# Editing a nanobody against a Ligilactobacillus minor capsid protein

The nanobody covered a patch of the Ligilactobacillus minor capsid protein where β-strands, bearing aromatic and acidic side chains, met the N-terminal loop and the start of a helix. Its CDR2 and CDR3 loops made the initial contacts.

Target sequence: MMPLVSRKLCKQSISLLKESAKKDRFGKSVTTTTGTEIKNVLVQEQTIYSGTNDNRQVTANAVAFLFDKISSPMPQLDRHSVGKKIEYHGQQWTITNLVTNYYPTNPNKVFSYEIEVL

Starting nanobody: QVQLQESGGGLVQAGGSLRLSCTASGRTSGIKVMGWFRQAPGKDREFVAAIIVRVGASDNAGSVKGRFTISRDNAKNTVYLQMNSLKPEDTAVYYCAAVHFYSMFEPGDYQYWGQGTQVTVSS

Backbone model:
């Protein structure tokens, strides 16, 4: 199967953030944040709504698309990624939803992620 | 499952403009990409433009870059192809297509097709 999405759409980068809590020598918790950079990502900033007409709410202000064989490295994400943070253009964003798409010809292999953030 | 209906084709003079519409009906919630293809007599169906329907990111064939723009109205389940600066070589049947996974370029990957609409560009 050819590249399914134009590589030219995927020119941005994000960092997946991981927080680690450590204690100092006085027992006080200190939080550190590290990031894993993912290159060749399509990020589209737009307001995403969900719910009914009367109860529509903003659920995202950006979506990051990761595509197998384009985005690198391709992370392993699941529903536990919701609530974690990414960094994009010097700003931190919270993951509010994750869509995982699989190859039609191999339903055990992830083709893409859509990471909804606020 | 999904029905696609094109409209907006017709006869237009070179240099003119035309806007094609394609409305999807049926089980549309899973559509990831919609696109336009065209087929001139004696030629294979060729890619014109496609859009990632969720966010409006799009790509065009090089031969129409700068002249054709694909867009989407999510509320109407409709995609548009705005065709400007039309040339006689743009004469073809234009087909709307849709697919439930992220594939933009290959006609063989698209699952649903409209009947096509004729665009004829005269000198």
């Amino acid at each position: 199967m050819m590249p399914l999405v134009s590589r030219k759409l995927c020119k941005q980068s994000i960092s997946l953030l991981k927080e680690s809590a450590k204690k100092d020598r006085f027992g006080k918790s200190v939080t550190t944040t590290t990031g894993t950079e993912i290159k060749n990502v399509l990020v589209q900033e737009q307001t995403i709504y969900s719910g009914t007409n009367d109860n529509r709410q903003v659920t995202a202000n950006a979506v990051a698309f990761l595509f197998d064989k384009i985005s690198s490295p391709m992370p392993q994400l699941d529903r536990h990624s919701v609530g974690k943070k990414i960094e994009y253009h010097g700003q931190q964003w919270t993951i509010t939803n994750l869509v995982t798409n699989y190859y039609p010809t191999n339903p055990n292999k992830v083709f893409s992620y859509e990471i909804e953030v606020l | 499952q999904v029905q696609l209906q094109e409209s907006g084709g017709g006869l237009v003079q070179a240099g003119g403009s035309l806007r094609l519409s394609c409305t999807a009906s049926g089980r549309t919630s899973g559509i990831k990409v919609m696109g336009w293809f065209r087929q001139a007599p004696g030629k294979d169906r060729e890619f014109v433009a496609a859009i990632i329907v969720r966010v409006g990111a799009s790509d065009n064939a090089g031969s129409v870059k700068g002249r054709f723009t694909i867009s989407r109205d999510n509320a109407k389940n409709t995609v548009y192809l705005q065709m400007n600066s039309l040339k006689p070589e743009d004469t073809a049947v234009y087909y709307c297509a849709a697919v439930h996974f992220y594939s933009m370029f290959e006609p063989g990957d698209y699952q649903y097709w409209g009947q096509g609409t004729q665009v004829t560009v005269s000198s």

All structures and binding effects described here were computed, not measured. Residues are numbered sequentially along each chain rather than by an antibody scheme. Each variant was made from, and compared with, the best nanobody so far, called the working design.

## 1. V55S

Predicted binding was improved by V55S in CDR2. Valine had rested against the target's Gln44, Gln46 and Phe65, and serine kept all but Gln46. Elsewhere, binder Lys32 gained a salt bridge to target Glu114, and binder Arg54 reached target Phe65. A smaller side chain may have let the neighbouring residues settle more closely. Ser55 entered the working design.

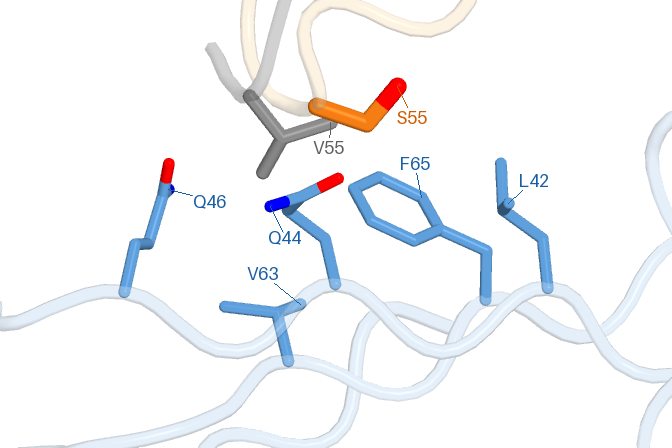
V55S, with the old side chain in gray, the new one in orange and target residues, including Gln44, Gln46 and Phe65, in blue. In every panel, a dashed line is a polar contact in that particular model; the text counts only contacts that most of the models share.

## 2. Y102F

With Y102F in CDR3, computed binding went up. Tyrosine had lain against the target's Phe67, Phe111 and Glu114, hydrogen-bonding to the glutamate. Phenylalanine gave up that bond, kept those neighbours and added target Phe65. A hydroxyl is costly to strip of water, and in this aromatic setting its hydrogen bond may not have repaid the cost. Phe102 was carried forward.

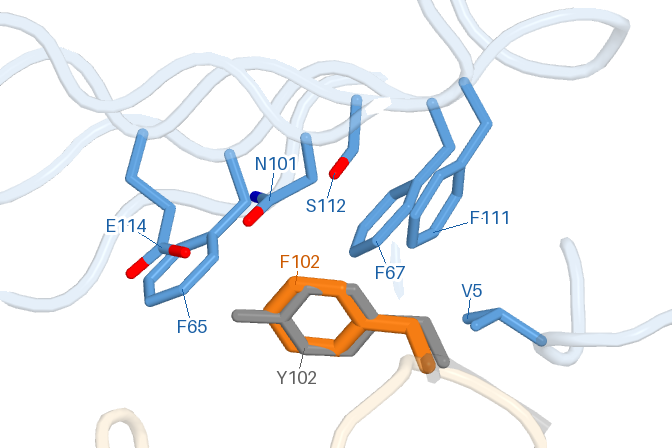
Y102F among target Phe65, Phe67, Phe111 and Glu114.

## 3. K32L

The CDR1 edit K32L was predicted to be highly damaging. Lysine had formed a salt bridge with target Glu114, which uncharged leucine could not replace. That loss was a plausible cause, although the variant could not be placed reliably on the target, so its contacts were unknown. Lys32 stayed.

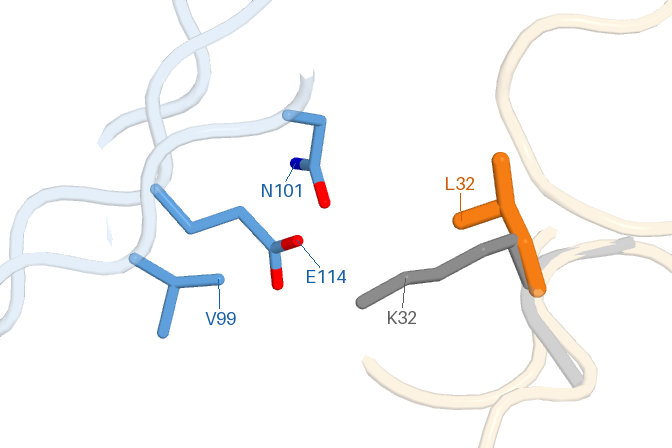
K32L, laid onto the earlier design's pose, near target Val99, Asn101 and Glu114.

## 4. F102L

Computed binding went down sharply with F102L in CDR3. The phenylalanine ring had nestled among the target's Phe65, Phe67, Phe111 and Glu114, whereas leucine gave no dependable model of the complex. Hydrophobicity alone seemed insufficient at a site where a flat ring could meet other rings. The edit was dropped.

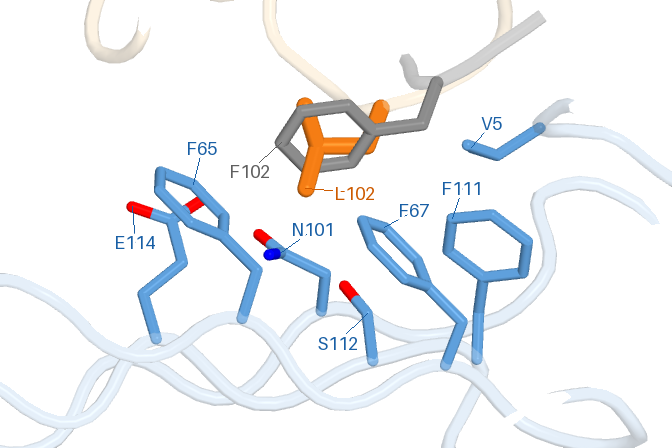
F102L beside target Phe65, Phe67 and Phe111.

## 5. S58F and F102K

Combining S58F in CDR2 with F102K in CDR3 greatly reduced predicted binding. Binder Ser58 had only grazed target Leu9, while binder Phe102 had occupied the target's aromatic cluster. No convincing bound arrangement emerged. Putting a charge among those rings was probably costly, but the added bulk at position 58 could also have contributed. Neither edit was kept.

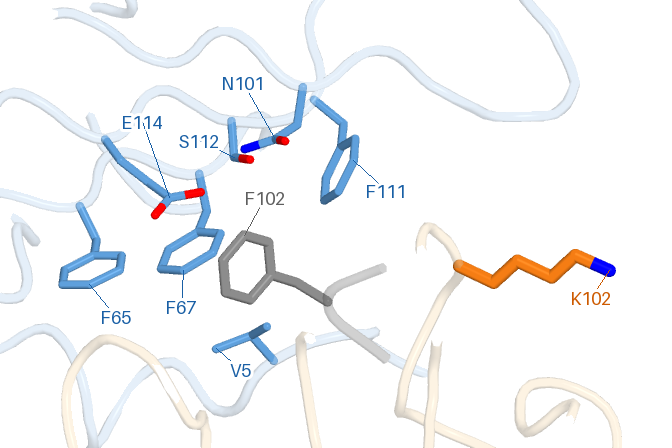
F102K, laid onto the earlier design's pose, with target Phe65, Phe67, Phe111 and Glu114.

## 6. F102M

Predicted binding was much reduced by F102M. Methionine still touched the target's Phe65, Phe67 and Phe111 but no longer Glu114, and the adjacent binder Phe101 lost contact with target Phe111. A flexible chain could evidently reach the cluster, yet it may have lacked the shape needed to brace this part of CDR3. Phe102 remained.

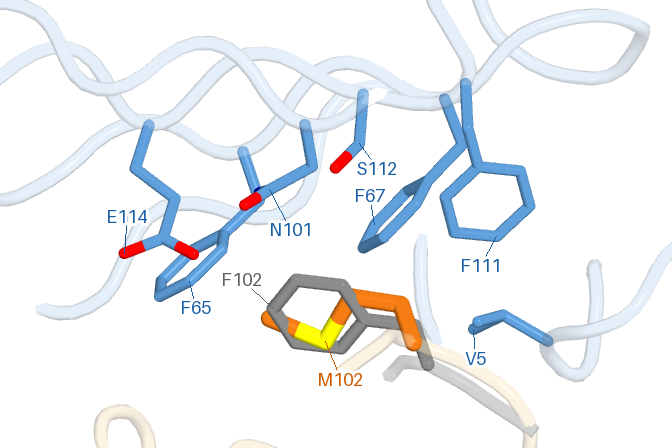
F102M amid target Phe65, Phe67, Phe111 and Glu114.

## 7. D59N

In CDR2, D59N sent computed binding steeply down. Aspartate had paired with Lys8 in the target's helix. Asparagine instead leaned on target Leu9, and binder Phe105 lost contact with target Leu4. Because aspartate and asparagine are nearly the same size, the missing negative charge was the likeliest explanation. Asp59 was retained.

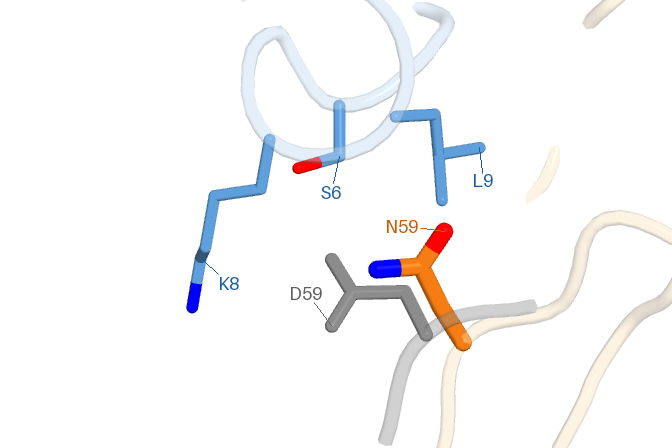
D59N next to target Ser6, Lys8 and Leu9.

## 8. R54L and F102Y

Together, R54L in CDR2 and F102Y in CDR3 were predicted to be severely damaging. Binder Arg54 had made salt bridges to the target's Glu114 and Glu116, and binder Phe102 had sat in the aromatic cluster; the variant's placement was uncertain. Tyrosine had been less favourable at position 102 but compatible with a modelled complex, so suspicion fell mainly on losing arginine, although this pair could not separate the effects. Both edits were discarded.

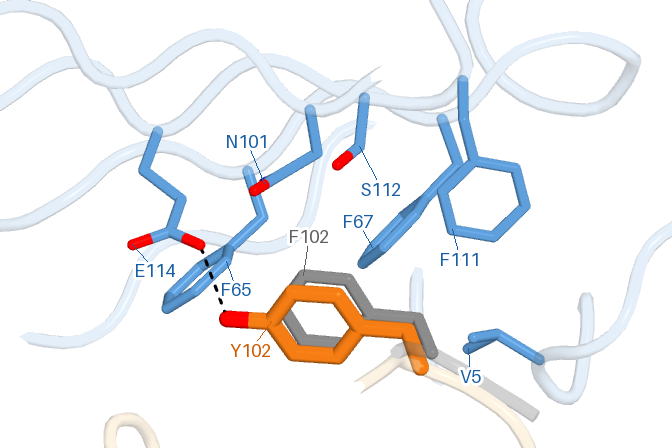
F102Y with target Phe65, Phe67, Phe111 and Glu114.

## 9. F105I

The CDR3 edit F105I reduced predicted binding. Phenylalanine had stretched along the target's N-terminal loop from Pro3 to Ser6. Isoleucine made no consistent contact with the target, and a new contact between binder Phe102 and target Val5 did not compensate. The shorter, branched side chain probably could not cover the loop as a broad ring did. Phe105 stayed.

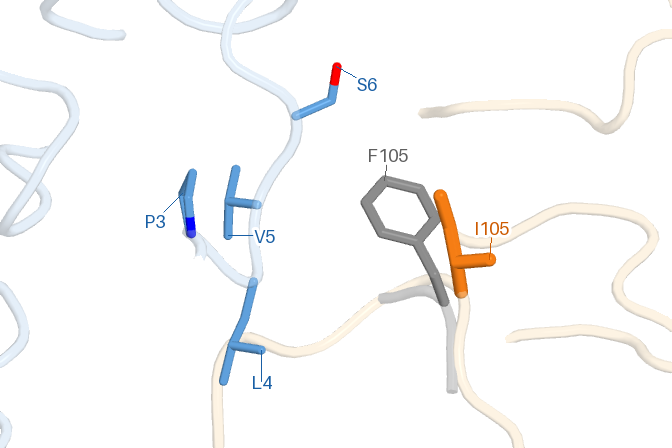
F105I alongside target Pro3, Leu4, Val5 and Ser6.

## 10. R54N

With R54N in CDR2, computed binding fell a long way. Besides its salt bridges to the target's Glu114 and Glu116, arginine had pressed against target Val63 and Phe65 and made a backbone hydrogen bond to target Gln46. The variant yielded no trustworthy complex. Asparagine, though polar, presumably lacked the reach and charge this site called for, and it was not adopted.

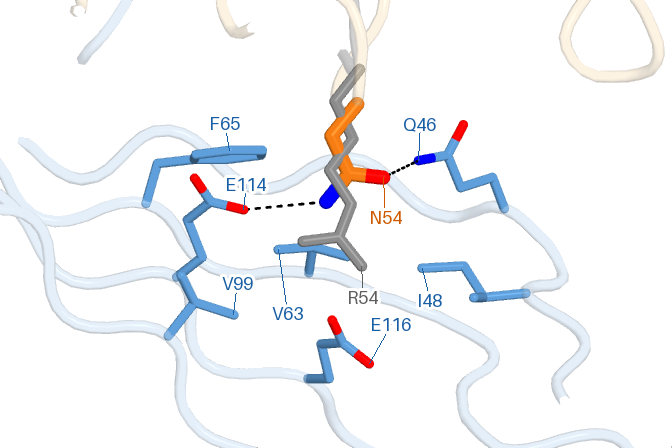
R54N facing target Gln46, Val63, Phe65, Glu114 and Glu116.

## 11. A57L

A57L, also in CDR2, was predicted to be very damaging. Alanine's methyl group had fitted against the target's Leu9 and Leu42. Leucine matched those neighbours chemically but may have been too large for the gap, an idea that could not be checked because its bound position was unresolved. The working design kept Ala57.

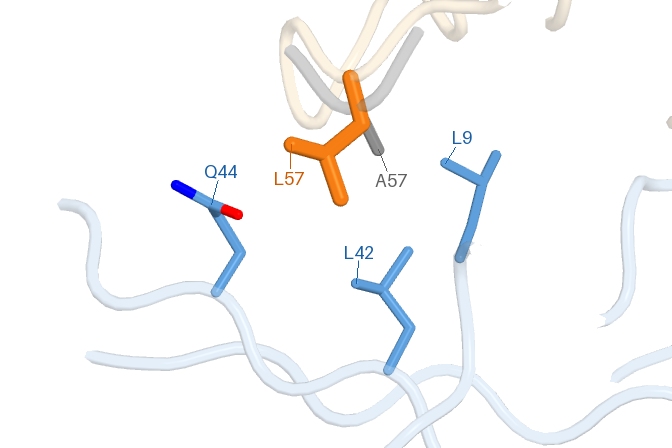
A57L near target Leu9, Leu42 and Gln44.

## 12. F101Y and F105L

Predicted binding was strongly reduced when F101Y and F105L were combined in CDR3. At position 101, tyrosine kept contact with target Pro104 but exchanged target Phe111 for Met1. At position 105, leucine touched only Leu4 of the target's Pro3 to Ser6 stretch. The thinner coverage echoed F105I, but either edit could have driven the decline, and neither was carried forward.

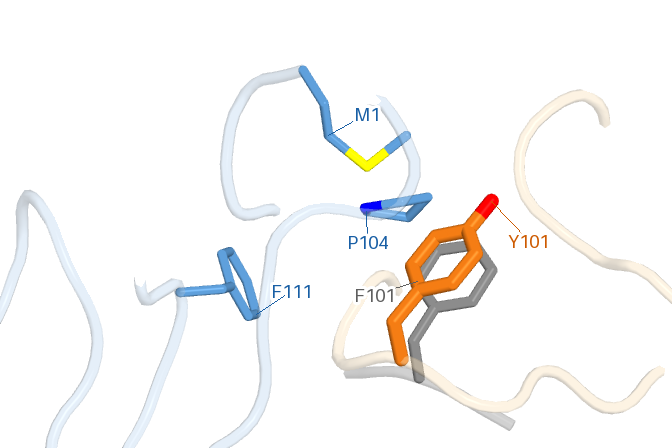
F101Y with target Met1, Pro104 and Phe111.

## 13. R54L

On its own, R54L lowered computed binding drastically. Leucine could not reproduce arginine's salt bridges to the target's Glu114 and Glu116, and no reliable placement was found. This edit therefore sufficed for a large loss without the F102Y that accompanied it in variant 8. Taken with R54N, it suggested a need for a long, positively charged side chain. Arg54 remained.

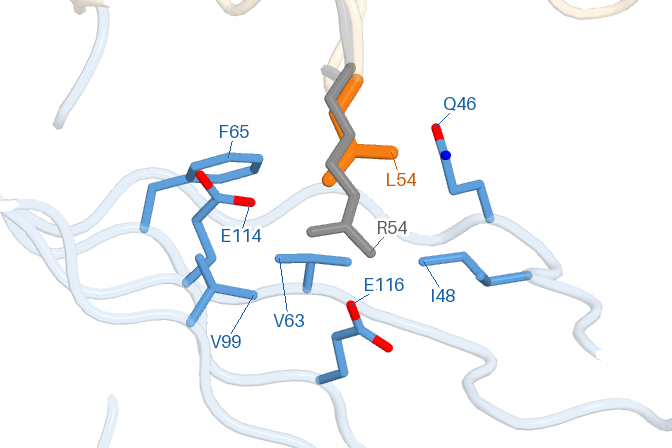
R54L opposite target Val63, Phe65, Glu114 and Glu116.

## 14. M104V

The CDR3 edit M104V was predicted to be highly damaging. Binder Met104 had formed a backbone-to-backbone hydrogen bond with target Leu4 while resting on target Val5 and Leu9. Valine merely touched Leu4. Binder Phe105 also lost the target's Val5 and Ser6, and binder Phe102 traded target Glu114 for Val5. A short, β-branched residue seemed to shift the loop, showing how a side-chain edit can cost a backbone bond. Met104 was kept.

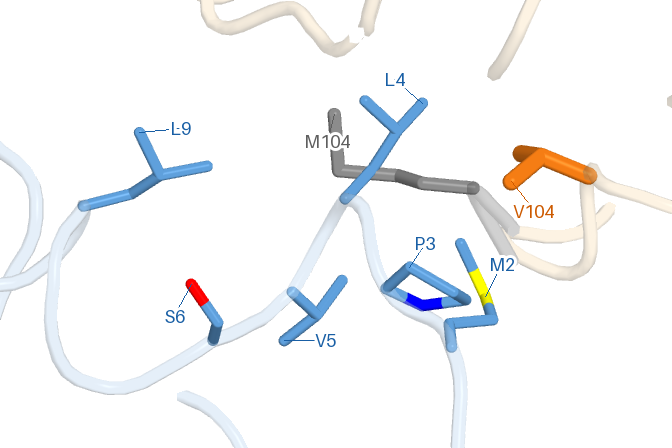
M104V beside target Leu4, Val5, Ser6 and Leu9.

## 15. S103L and M104V

Computed binding dropped heavily with S103L and M104V together in CDR3. Binder Ser103 had only brushed target Leu4, the residue to which binder Met104 was hydrogen-bonded. The new complex was too uncertain to interpret. Since M104V alone had caused a large loss, the effect of S103L was unknown beyond its failure to rescue the variant. Both edits were set aside.

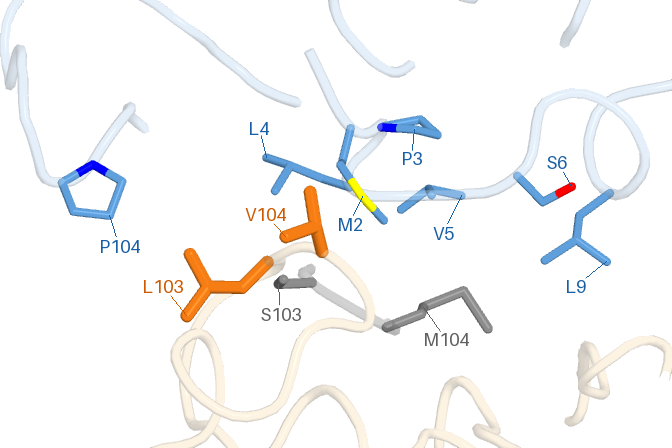
S103L and M104V, laid onto the earlier design's pose, near target Pro3, Leu4, Val5 and Leu9.

## 16. S103M

S103M greatly reduced predicted binding. Serine's light contact with target Leu4 gave way to methionine against target Pro3. Although binder Phe102 gained target Val5, binder Phe105 lost it, and the backbone hydrogen bond between binder Met104 and target Leu4 disappeared. Serine may have mattered by being small enough to let the backbones meet, and it stayed.

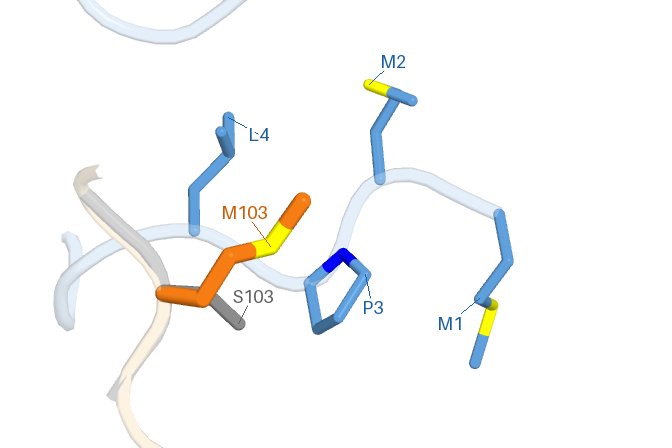
S103M by target Met1, Met2, Pro3 and Leu4.

## 17. S55A and E106Y

Pairing S55A in CDR2 with E106Y in CDR3 was predicted to be advantageous. Alanine kept serine's contacts with the target's Leu42 and Phe65 but lost Gln44. Glutamate had scarcely reached target Met2, whereas tyrosine lay against both Met2 and Leu4. A ring plausibly suited that nonpolar stretch better than a charge, and alanine may have suited its own hydrophobic neighbours, but neither edit was tested alone. Both joined the working design.

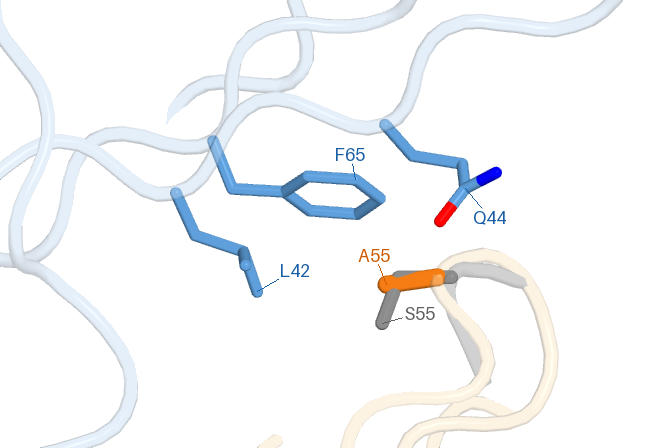
S55A with target Leu42, Gln44 and Phe65.

## The final design

Variant 17 was the best overall. It differed from the start by V55A, Y102F and E106Y, its predicted binding was greatly improved, and its interface was modelled with confidence.

Final nanobody: QVQLQESGGGLVQAGGSLRLSCTASGRTSGIKVMGWFRQAPGKDREFVAAIIVRAGASDNAGSVKGRFTISRDNAKNTVYLQMNSLKPEDTAVYYCAAVHFFSMFYPGDYQYWGQGTQVTVSS

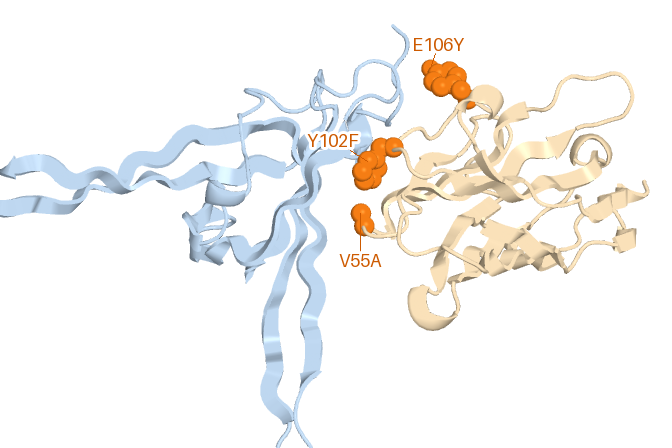
The whole final complex, with the target in pale blue, the binder in pale orange and the side chains changed from the start as orange spheres.

## What this target wants from a binder

Over the target's strands, the predictions favoured phenylalanine at binder position 102, set among target Phe65, Phe67 and Phe111. Tyrosine was less suitable there, and leucine and methionine much less so. They also favoured complementary charges: binder Lys32 and Arg54 at target Glu114, with the arginine also reaching Glu116, and binder Asp59 at target Lys8.

Along the target's N-terminal loop, the preferred binder had Met104 with its backbone hydrogen bond intact, flanked by the rings of Phe101 and Phe105. Binder Tyr106 extended that coverage and was favoured in combination with Ala55. Small side chains did best at binder positions 55, 57 and 103.

The predictions argued against neutralizing the salt bridges, replacing the rings at binder positions 102 and 105 with aliphatic chains, shortening Met104 to valine, or adding bulk at positions 57 and 103.